Designing a minibinder against a DjlA N-terminal domain protein

The target is the co-chaperone DjlA N-terminal domain-containing protein from Ponticaulis sp.

Target sequence: MDEFRTVGNRDMSDLVEKNDDPAILVSGALTSMHLMAAADRYLSEEEVSLIADLLYKVTGVEVGPDEIIASSREIDEKSTGGSIFWQSAFEPYRNLSLSSRGIILKSAMMVALSDGEFHDEEKRTLGDLAGWLGLTPDEYVSVLEQVRDETPGDA

Starting minibinder sequence: SLFDFNFKGIKSIPGVLAMRITLRIVKDMIAKGESKETIVEFIDDQYNKTSDPDFKEFLLKLKEEVLQ

Predicted structure:
Amino acid sequence: MDEFRTVGNRDMSDLVEKNDDPAILVSGALTSMHLMAAADRYLSEEEVSLIADLLYKVTGVEVGPDEIIASSREIDEKSTGGSIFWQSAFEPYRNLSLSSRGIILKSAMMVALSDGEFHDEEKRTLGDLAGWLGLTPDEYVSVLEQVRDETPGDA
Amino acid sequence: SLFDFNFKGIKSIPGVLAMRITLRIVKDMIAKGESKETIVEFIDDQYNKTSDPDFKEFLLKLKEEVLQ
């Protein structure tokens, strides 16, 4: 099994075969993208478009701009801020397979690296996310290597 | 109207987002012309995998909307 590689042509039957709930996986990927993108509560049109494109690339599920905005509102409405809120939001995803938890981390990394820079605050947030998902440092590095290999630009 | 779901009052972020994503998947299956039998099989599979009572209730209502 490719431990962290589920990118490419999306097929819902692959997710079912791994016994993970595909809607739960996609919700985790979307939440992790919001974590990285929504630094000031409001997603720009550019960020919504980026999230839509990346979520489709990672999951194969087309989640339209209106649903991304609605999901952002749900998260913001429930947010109490800080690491305790986000830890609680990600804890249920610990029950997913290693592959799926890797996909959730990968989703956040793709957003973080989308502008070609990897800022220190993004590194800290991604490290926290990996911990909340129950991923080891070696698993974190493996996912980061995948994202860097797949991201156009700095070769 | 059809598939008019109210998600207010659902406190869990994983739960509410999973409901929204499931609804989108089913709407896309309908738009692609998938059979009702195929769509119900997907919903039943989700129902059997979750222990969240709010998600189960949502899935039952979604199935009713599909079968009409």
């Amino acid at each position: 099994m490719d431990e962290f590689r589920t990118v490419g042509n999306r097929d819902m039957s692959d997710l079912v075969e791994k016994n993970d709930d595909p809607a739960i996986l996609v919700s985790g990927a979307l939440t992790s993208m919001h974590l990285m993108a929504a630094a000031d509560r409001y997603l720009s049109e550019e960020e919504v478009s980026l999230i839509a494109d990346l979520l489709y690339k990672v999951t194969g599920v087309e989640v339209g701009p209106d649903e991304i905005i609605a999901s952002s509102r749900e998260i913001d409405e429930k947010s109490t801020g800080g690491s305790i809120f986000w830890q609680s939001a990600f804890e249920p995803y610990r029950n997913l397979s290693l592959s799926s938890r890797g996909i959730i981390l990968k989703s956040a990394m793709m957003v973080a690296l989308s502008d070609g820079e990897f800022h220190d605050e993004e590194k800290r947030t991604l490290g926290d996310l990996a911990g909340w998902l129950g991923l080891t440092p070696d698993e974190y590095v493996s996912v980061l290597e995948q994202v860097r290999d797949e991201t156009p630009g700095d070769a | 109207s059809l598939f008019d779901f109210n998600f207010k009052g659902i406190k869990s972020i994983p739960g509410v987002l999973a409901m929204r994503i499931t609804l989108r998947i089913v709407k896309d299956m309908i738009a692609k012309g998938e059979s009702k039998e195929t769509i119900v099989e997907f919903i039943d599979d989700q129902y059997n995998k979750t222990s969240d009572p709010d998600f189960k209730e949502f899935l039952l209502k979604l199935k009713e909307e599909v079968l009409q």

All the structures and effects we discuss are computed predictions, and none has been confirmed by experiment.

We begin with a candidate that combines Phe7Arg and Ala18His. The binder's Phe7, in a loop, only grazes the target's Glu74, while Ala18, in the first helix, rests against the target's Ala23 and Ile24. The pair is predicted to be strongly deleterious, and we keep the starting design. No reliable bound arrangement emerges. Histidine may be too bulky for the space alanine occupies, but we cannot separate its effect from the arginine's.

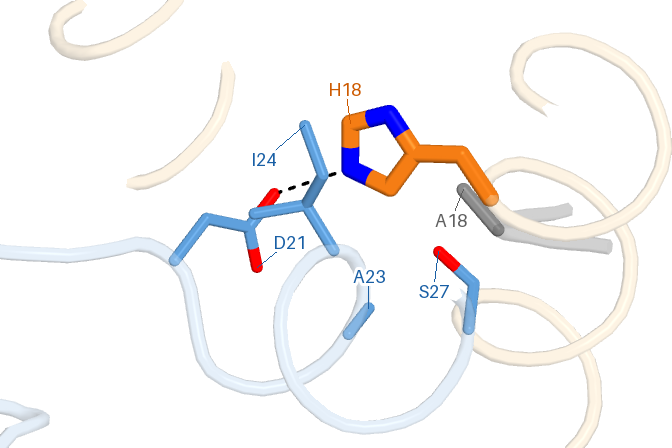
Ala18His near the target's Asp21, Ala23, Ile24 and Ser27, with the old side chain in gray, the new one in orange and target residues in blue. In every panel, a dashed line is a polar contact in that particular model; a bond that most other predictions lack is treated as absent in the text.

Next come Gln46Asn and Lys49Met, both in the binder's second helix. Gln46 lies against the target's Pro22, and Lys49 brushes its Val16, Asn19 and Asp20. The modelled interaction gets much weaker, and the binder's placement becomes uncertain. Removing a positive charge near an acidic target loop could be costly, although shortening the glutamine may also contribute.

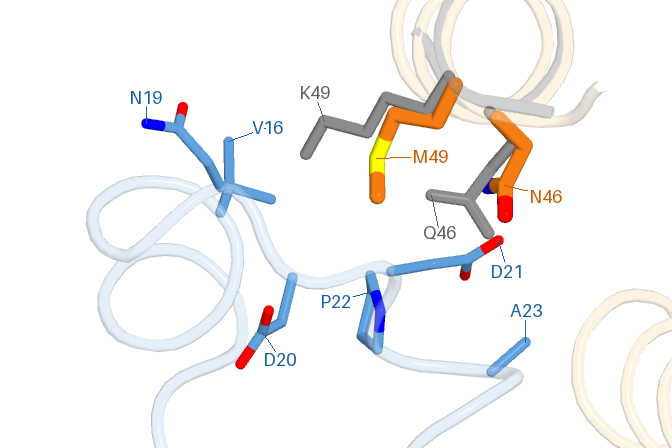
Lys49Met and Gln46Asn, laid onto the earlier design's pose, beside target Val16 and the stretch from Asn19 to Ala23.

Now take Ile13Ser with Arg20Glu, in the first helix. Ile13 nestles against the target's Ile75, Lys78 and Phe85, and Arg20 forms salt bridges with its Glu67 and Glu74. The calculation heavily disfavors this candidate and finds no convincing complex. Either replacement could be responsible: serine gives up hydrophobic surface, and glutamate brings a negative charge toward an already acidic patch.

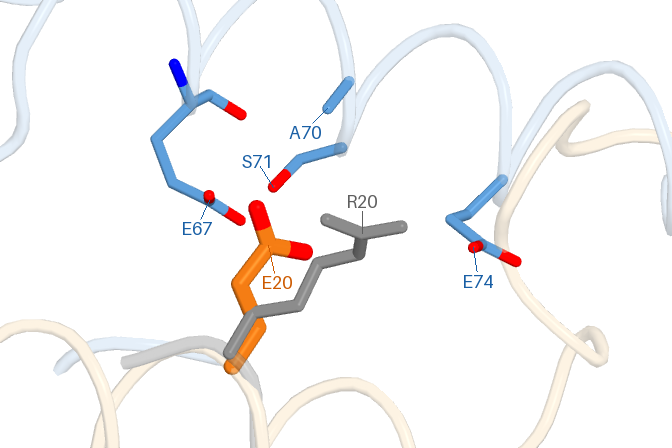
Arg20Glu, laid onto the earlier design's pose, with target Glu67, Ala70, Ser71 and Glu74.

Another candidate pairs Arg20Val with Phe42His. Arg20 again starts from its salt bridges, while Phe42, in the second helix, makes only glancing contact with the target's Pro22. The result is a large predicted loss, without a dependable binding geometry. Valine cannot pair with a glutamate, which suggests that simply removing the positive charge may hurt, though the histidine clouds that reading.

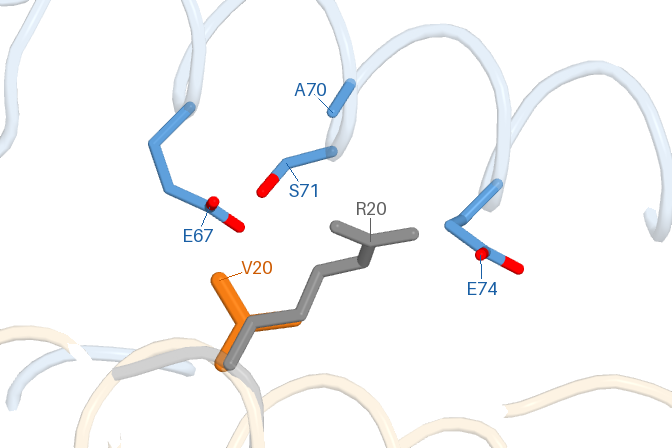
Arg20Val, laid onto the earlier design's pose, facing target Glu67, Ala70, Ser71 and Glu74.

With Ile13Tyr we change just the binder residue that sits against the target's Ile75, Lys78 and Phe85. This is predicted to impair binding severely, and the binder has no well-defined position. A plausible reading is that this largely hydrophobic site has trouble accommodating a big, rigid ring with a polar tip.

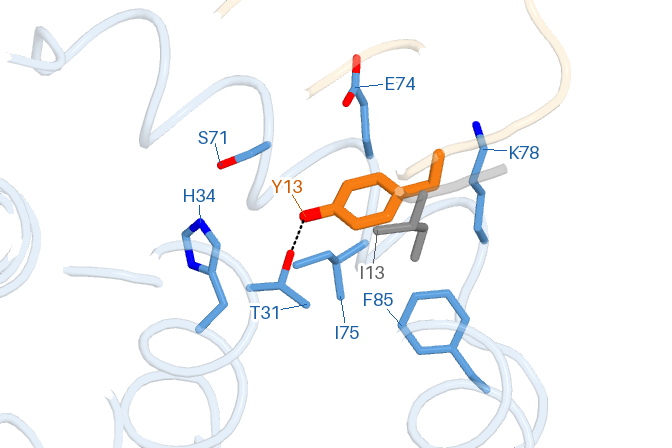
Ile13Tyr among target residues including Glu74, Ile75, Lys78 and Phe85.

Consider Lys11Glu together with Phe55Glu. The binder's Lys11, in a loop, lightly touches the target's Lys78, and Phe55, in the third helix, skims its Asp21. The combination is predicted to be deleterious, though less drastically than the earlier candidates, so the starting design remains the running best. We get no trustworthy contacts to inspect. Extra negative charge may suit this acidic target poorly, especially near Asp21.

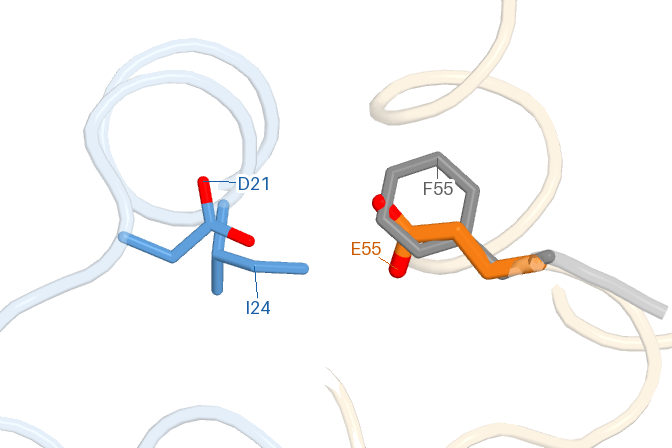
Phe55Glu beside the target's Asp21 and Ile24.

Ile13Leu returns us to the binder position facing the target's Ile75, Lys78 and Phe85. Here the modelled interaction gets much stronger, and this candidate becomes the running best. Leu13 lies against Glu74, Ile75 and Lys78. Elsewhere, the binder's Ile25 gains contact with the target's Ala23 and Val61, and Phe42 settles against Pro22, while the binder's Pro14 leaves Tyr93. Leucine matches isoleucine in size and hydrophobicity but branches farther from the backbone, which may let the whole helix seat better. That would fit a site that wants more nonpolar surface than serine offers and less bulk than tyrosine brings.

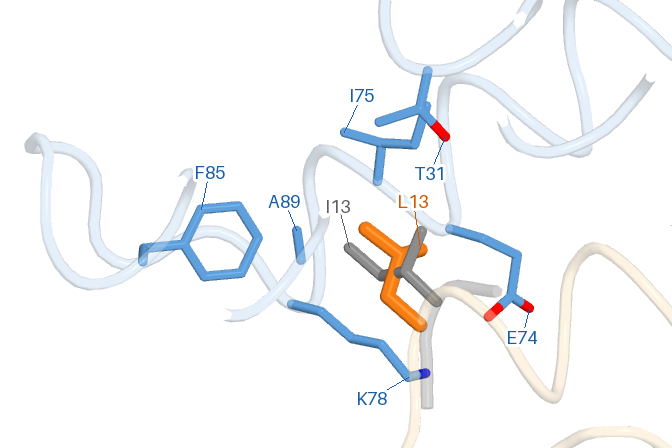
Ile13Leu with nearby target residues including Glu74, Ile75, Lys78 and Phe85.

On this new background we try Ser12Ile, at a binder loop residue that has only marginal contact with the target's Lys78. A large predicted loss follows, and no bound arrangement is credible. So faint a contact does not explain it. Perhaps the small polar serine helps the loop lead into the first helix.

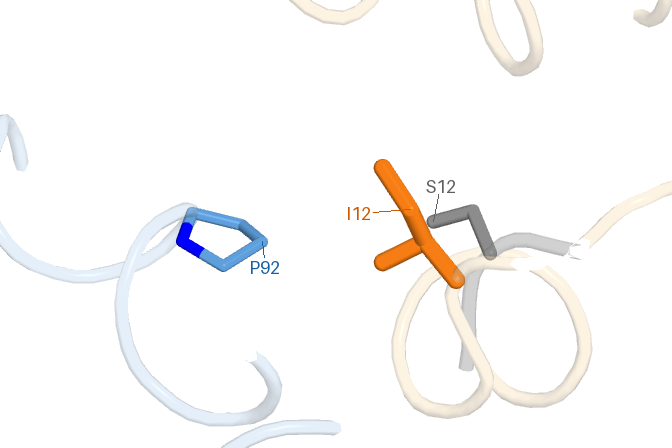
Ser12Ile, shown with the target's Pro92.

Farther along the first helix is Arg24Tyr. The binder's arginine just reaches the target's loop residues Glu62 and Val63. This replacement is strongly disfavored by the calculation, which cannot place the binder with confidence. Tyrosine's long, rigid side chain may fit badly against this loop, where a flexible arginine can bend away.

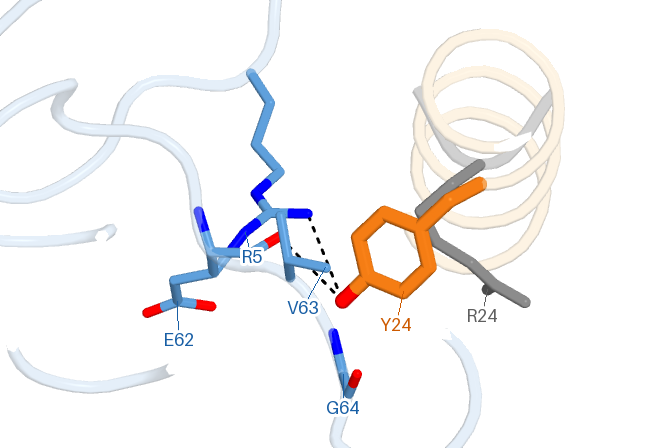
Arg24Tyr near the target's Arg5, Glu62, Val63 and Gly64.

The next candidate combines Arg24His and Phe42Trp. Arg24 starts from the same light contact with the target's Glu62 and Val63, and Phe42 leans on its Pro22. Together they are predicted to improve binding, and we carry both forward. His24 hydrogen-bonds to the backbone of Glu62 and lies against Val63 and Glu67, while Trp42 keeps the contact with Pro22. The backbones of the binder's Leu17 and Ala18 gain hydrogen bonds to the target's Ser27, although the binder's Ile21 loses touch with Val63. Histidine's compact polar ring may fit where tyrosine's does not, but the tryptophan could share the credit.

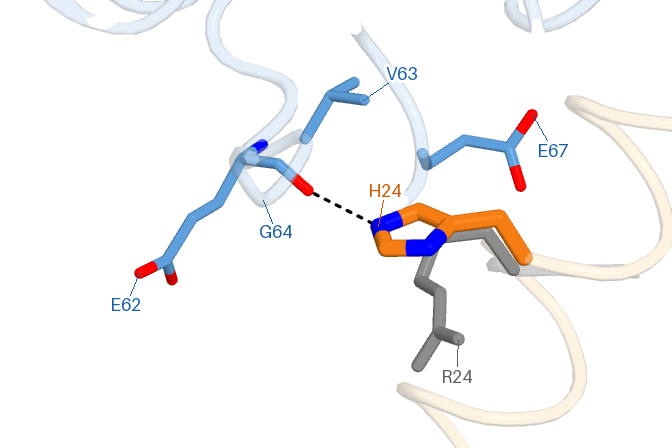
Arg24His alongside target Glu62, Val63, Gly64 and Glu67.

We turn to Val16Leu and Leu17Met, neighbors in the first helix. Val16 rests on the target's Glu74, and Leu17 contacts its Ser71 and Ile75 while making that backbone bond to Ser27. The pair is predicted to impair binding substantially. Leu16 now reaches Lys78 as well as Glu74, and Met17 touches Ser27, Leu30 and Ser71 but not Ile75. The binder's Ile21 also meets Ser27. However, both backbone hydrogen bonds to Ser27 disappear, and Leu13 loses Glu74 and Lys78. The longer side chains seem to shift the helix, so their new contacts come at the expense of existing ones.

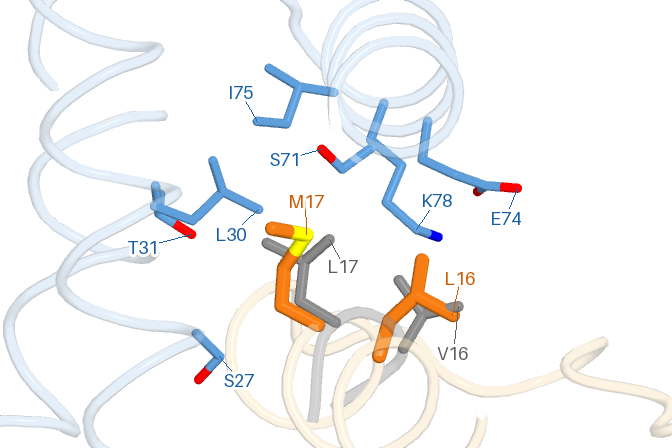
Leu17Met and Val16Leu against target residues including Ser27, Leu30, Ser71, Glu74, Ile75 and Lys78.

Gln46Glu changes a second-helix residue that, in the running best, sits against the target's Asp21. The modelled interaction becomes far weaker. Glu46 puts its negative charge close to that aspartate. The binder loses its backbone bonds to Ser27 and the contact between Trp42 and Pro22, although Pro14 regains the target's Tyr93. Since glutamine and glutamate have nearly the same shape, charge repulsion is the likely cause.

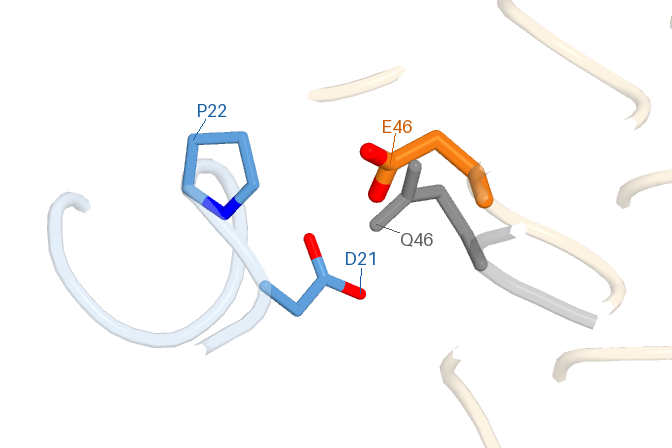
Gln46Glu next to the target's Asp21 and Pro22.

Now we make Arg20His alone. At this stage the binder's arginine lies along the target's Glu67 and forms a salt bridge with it. The replacement is predicted to be highly deleterious, leaving the bound geometry unresolved. Histidine is shorter and usually uncharged, so it probably cannot sustain the salt bridge. The earlier glutamate and valine candidates are consistent with this need for a long, positive side chain.

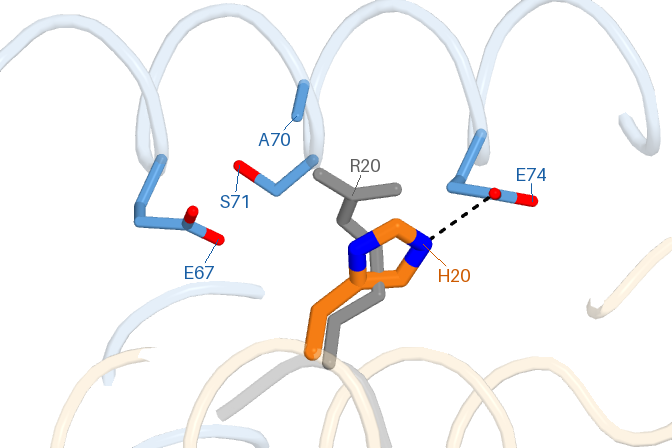
Arg20His facing target Glu67, Ala70, Ser71 and Glu74.

One residue along, Ile21Ser replaces a binder side chain that tucks against the target's Ala23 and Val26. We see a steep predicted loss and no reliable complex. Serine is small and polar, and presumably leaves this hydrophobic patch poorly covered.

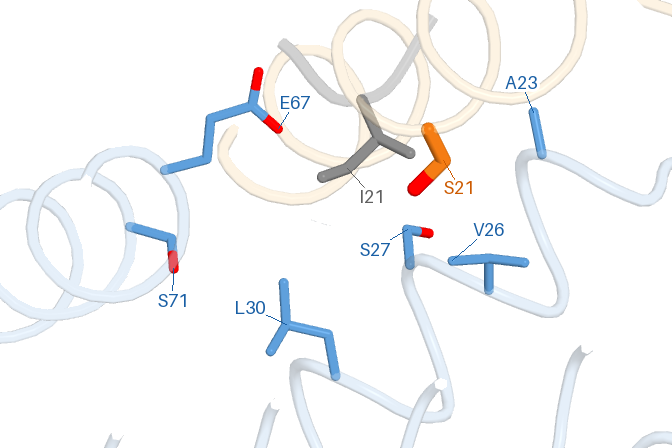
Ile21Ser with surrounding target residues including Ala23, Val26, Ser27 and Leu30.

Then we have Asp28Gln with Gln46Ser. The binder's Asp28, in the first helix, has no persistent contact with the target, while Gln46 lies against the target's Asp21. This pair is favored by the calculation and becomes the running best. Gln28 hydrogen-bonds to the backbone of Glu62, Ser46 hydrogen-bonds to Asp21, and the binder's Phe55 gains contact with the target's Ile24. Glutamine adds reach and removes a negative charge near an acidic loop, and serine offers a hydroxyl where glutamate appears to be repelled. Either could drive the gain. Being neutral and polar may not be enough at position 46, given the loss when asparagine came with Lys49Met.

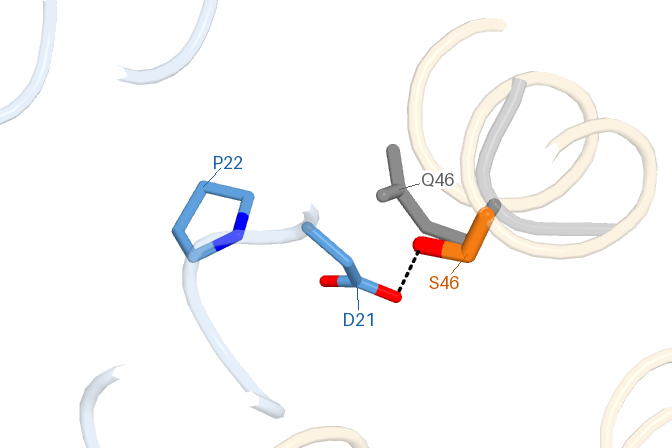
Gln46Ser beside the target's Asp21 and Pro22.

Lys8Ser alters a binder loop residue that makes no lasting contact with the target. It is predicted to be essentially neutral, and we retain the lysine. Serine also stays clear of the target, which probably explains why so little changes.

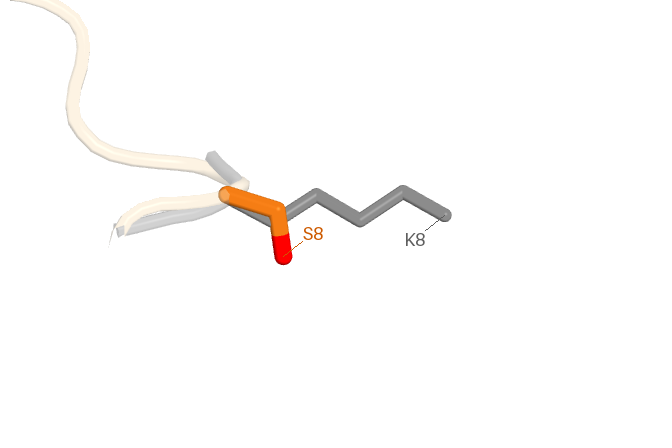
Lys8Ser, with no target residue close enough to be drawn.

The best design overall therefore carries Ile13Leu, Arg24His, Asp28Gln, Phe42Trp and Gln46Ser. It is predicted to bind much better than the starting design, and its interface is modelled with confidence.

Final minibinder sequence: SLFDFNFKGIKSLPGVLAMRITLHIVKQMIAKGESKETIVEWIDDSYNKTSDPDFKEFLLKLKEEVLQ

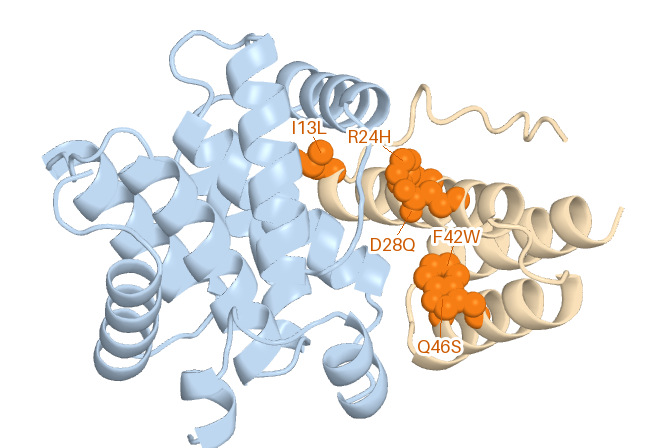
The whole final complex, with the target in pale blue, the binder in pale orange and side chains that differ from the start as orange spheres.

So what does this target want from a binder? The predictions favor an interface carried by the first helix, with closely fitting aliphatic side chains. Leucine at binder position 13 meets the target's Glu74, Ile75, Lys78 and Phe85, and is preferred to isoleucine and tyrosine. Ile21 and Ile25 cover the patch around the target's Ala23, Val26 and Val61. The calculation also favors keeping Val16, Leu17 and a small Ala18, with the backbone close to the target's Ser27, although these positions were only tested in paired replacements.

Around that core, the predictions favor arginine at binder position 20 to pair with the target's Glu67. They also favor hydrogen-bond donors at the edges: His24 and Gln28 toward the backbone of Glu62, and Ser46 toward Asp21, with Lys49 retained beside Asp20. Those edge replacements arrived in pairs, as did Trp42, so their individual value is uncertain. What the predictions tell us to avoid is negative charge facing the target's acidic residues, tyrosine at binder positions 13 and 24, a small polar residue at 21, and isoleucine in place of the loop's Ser12.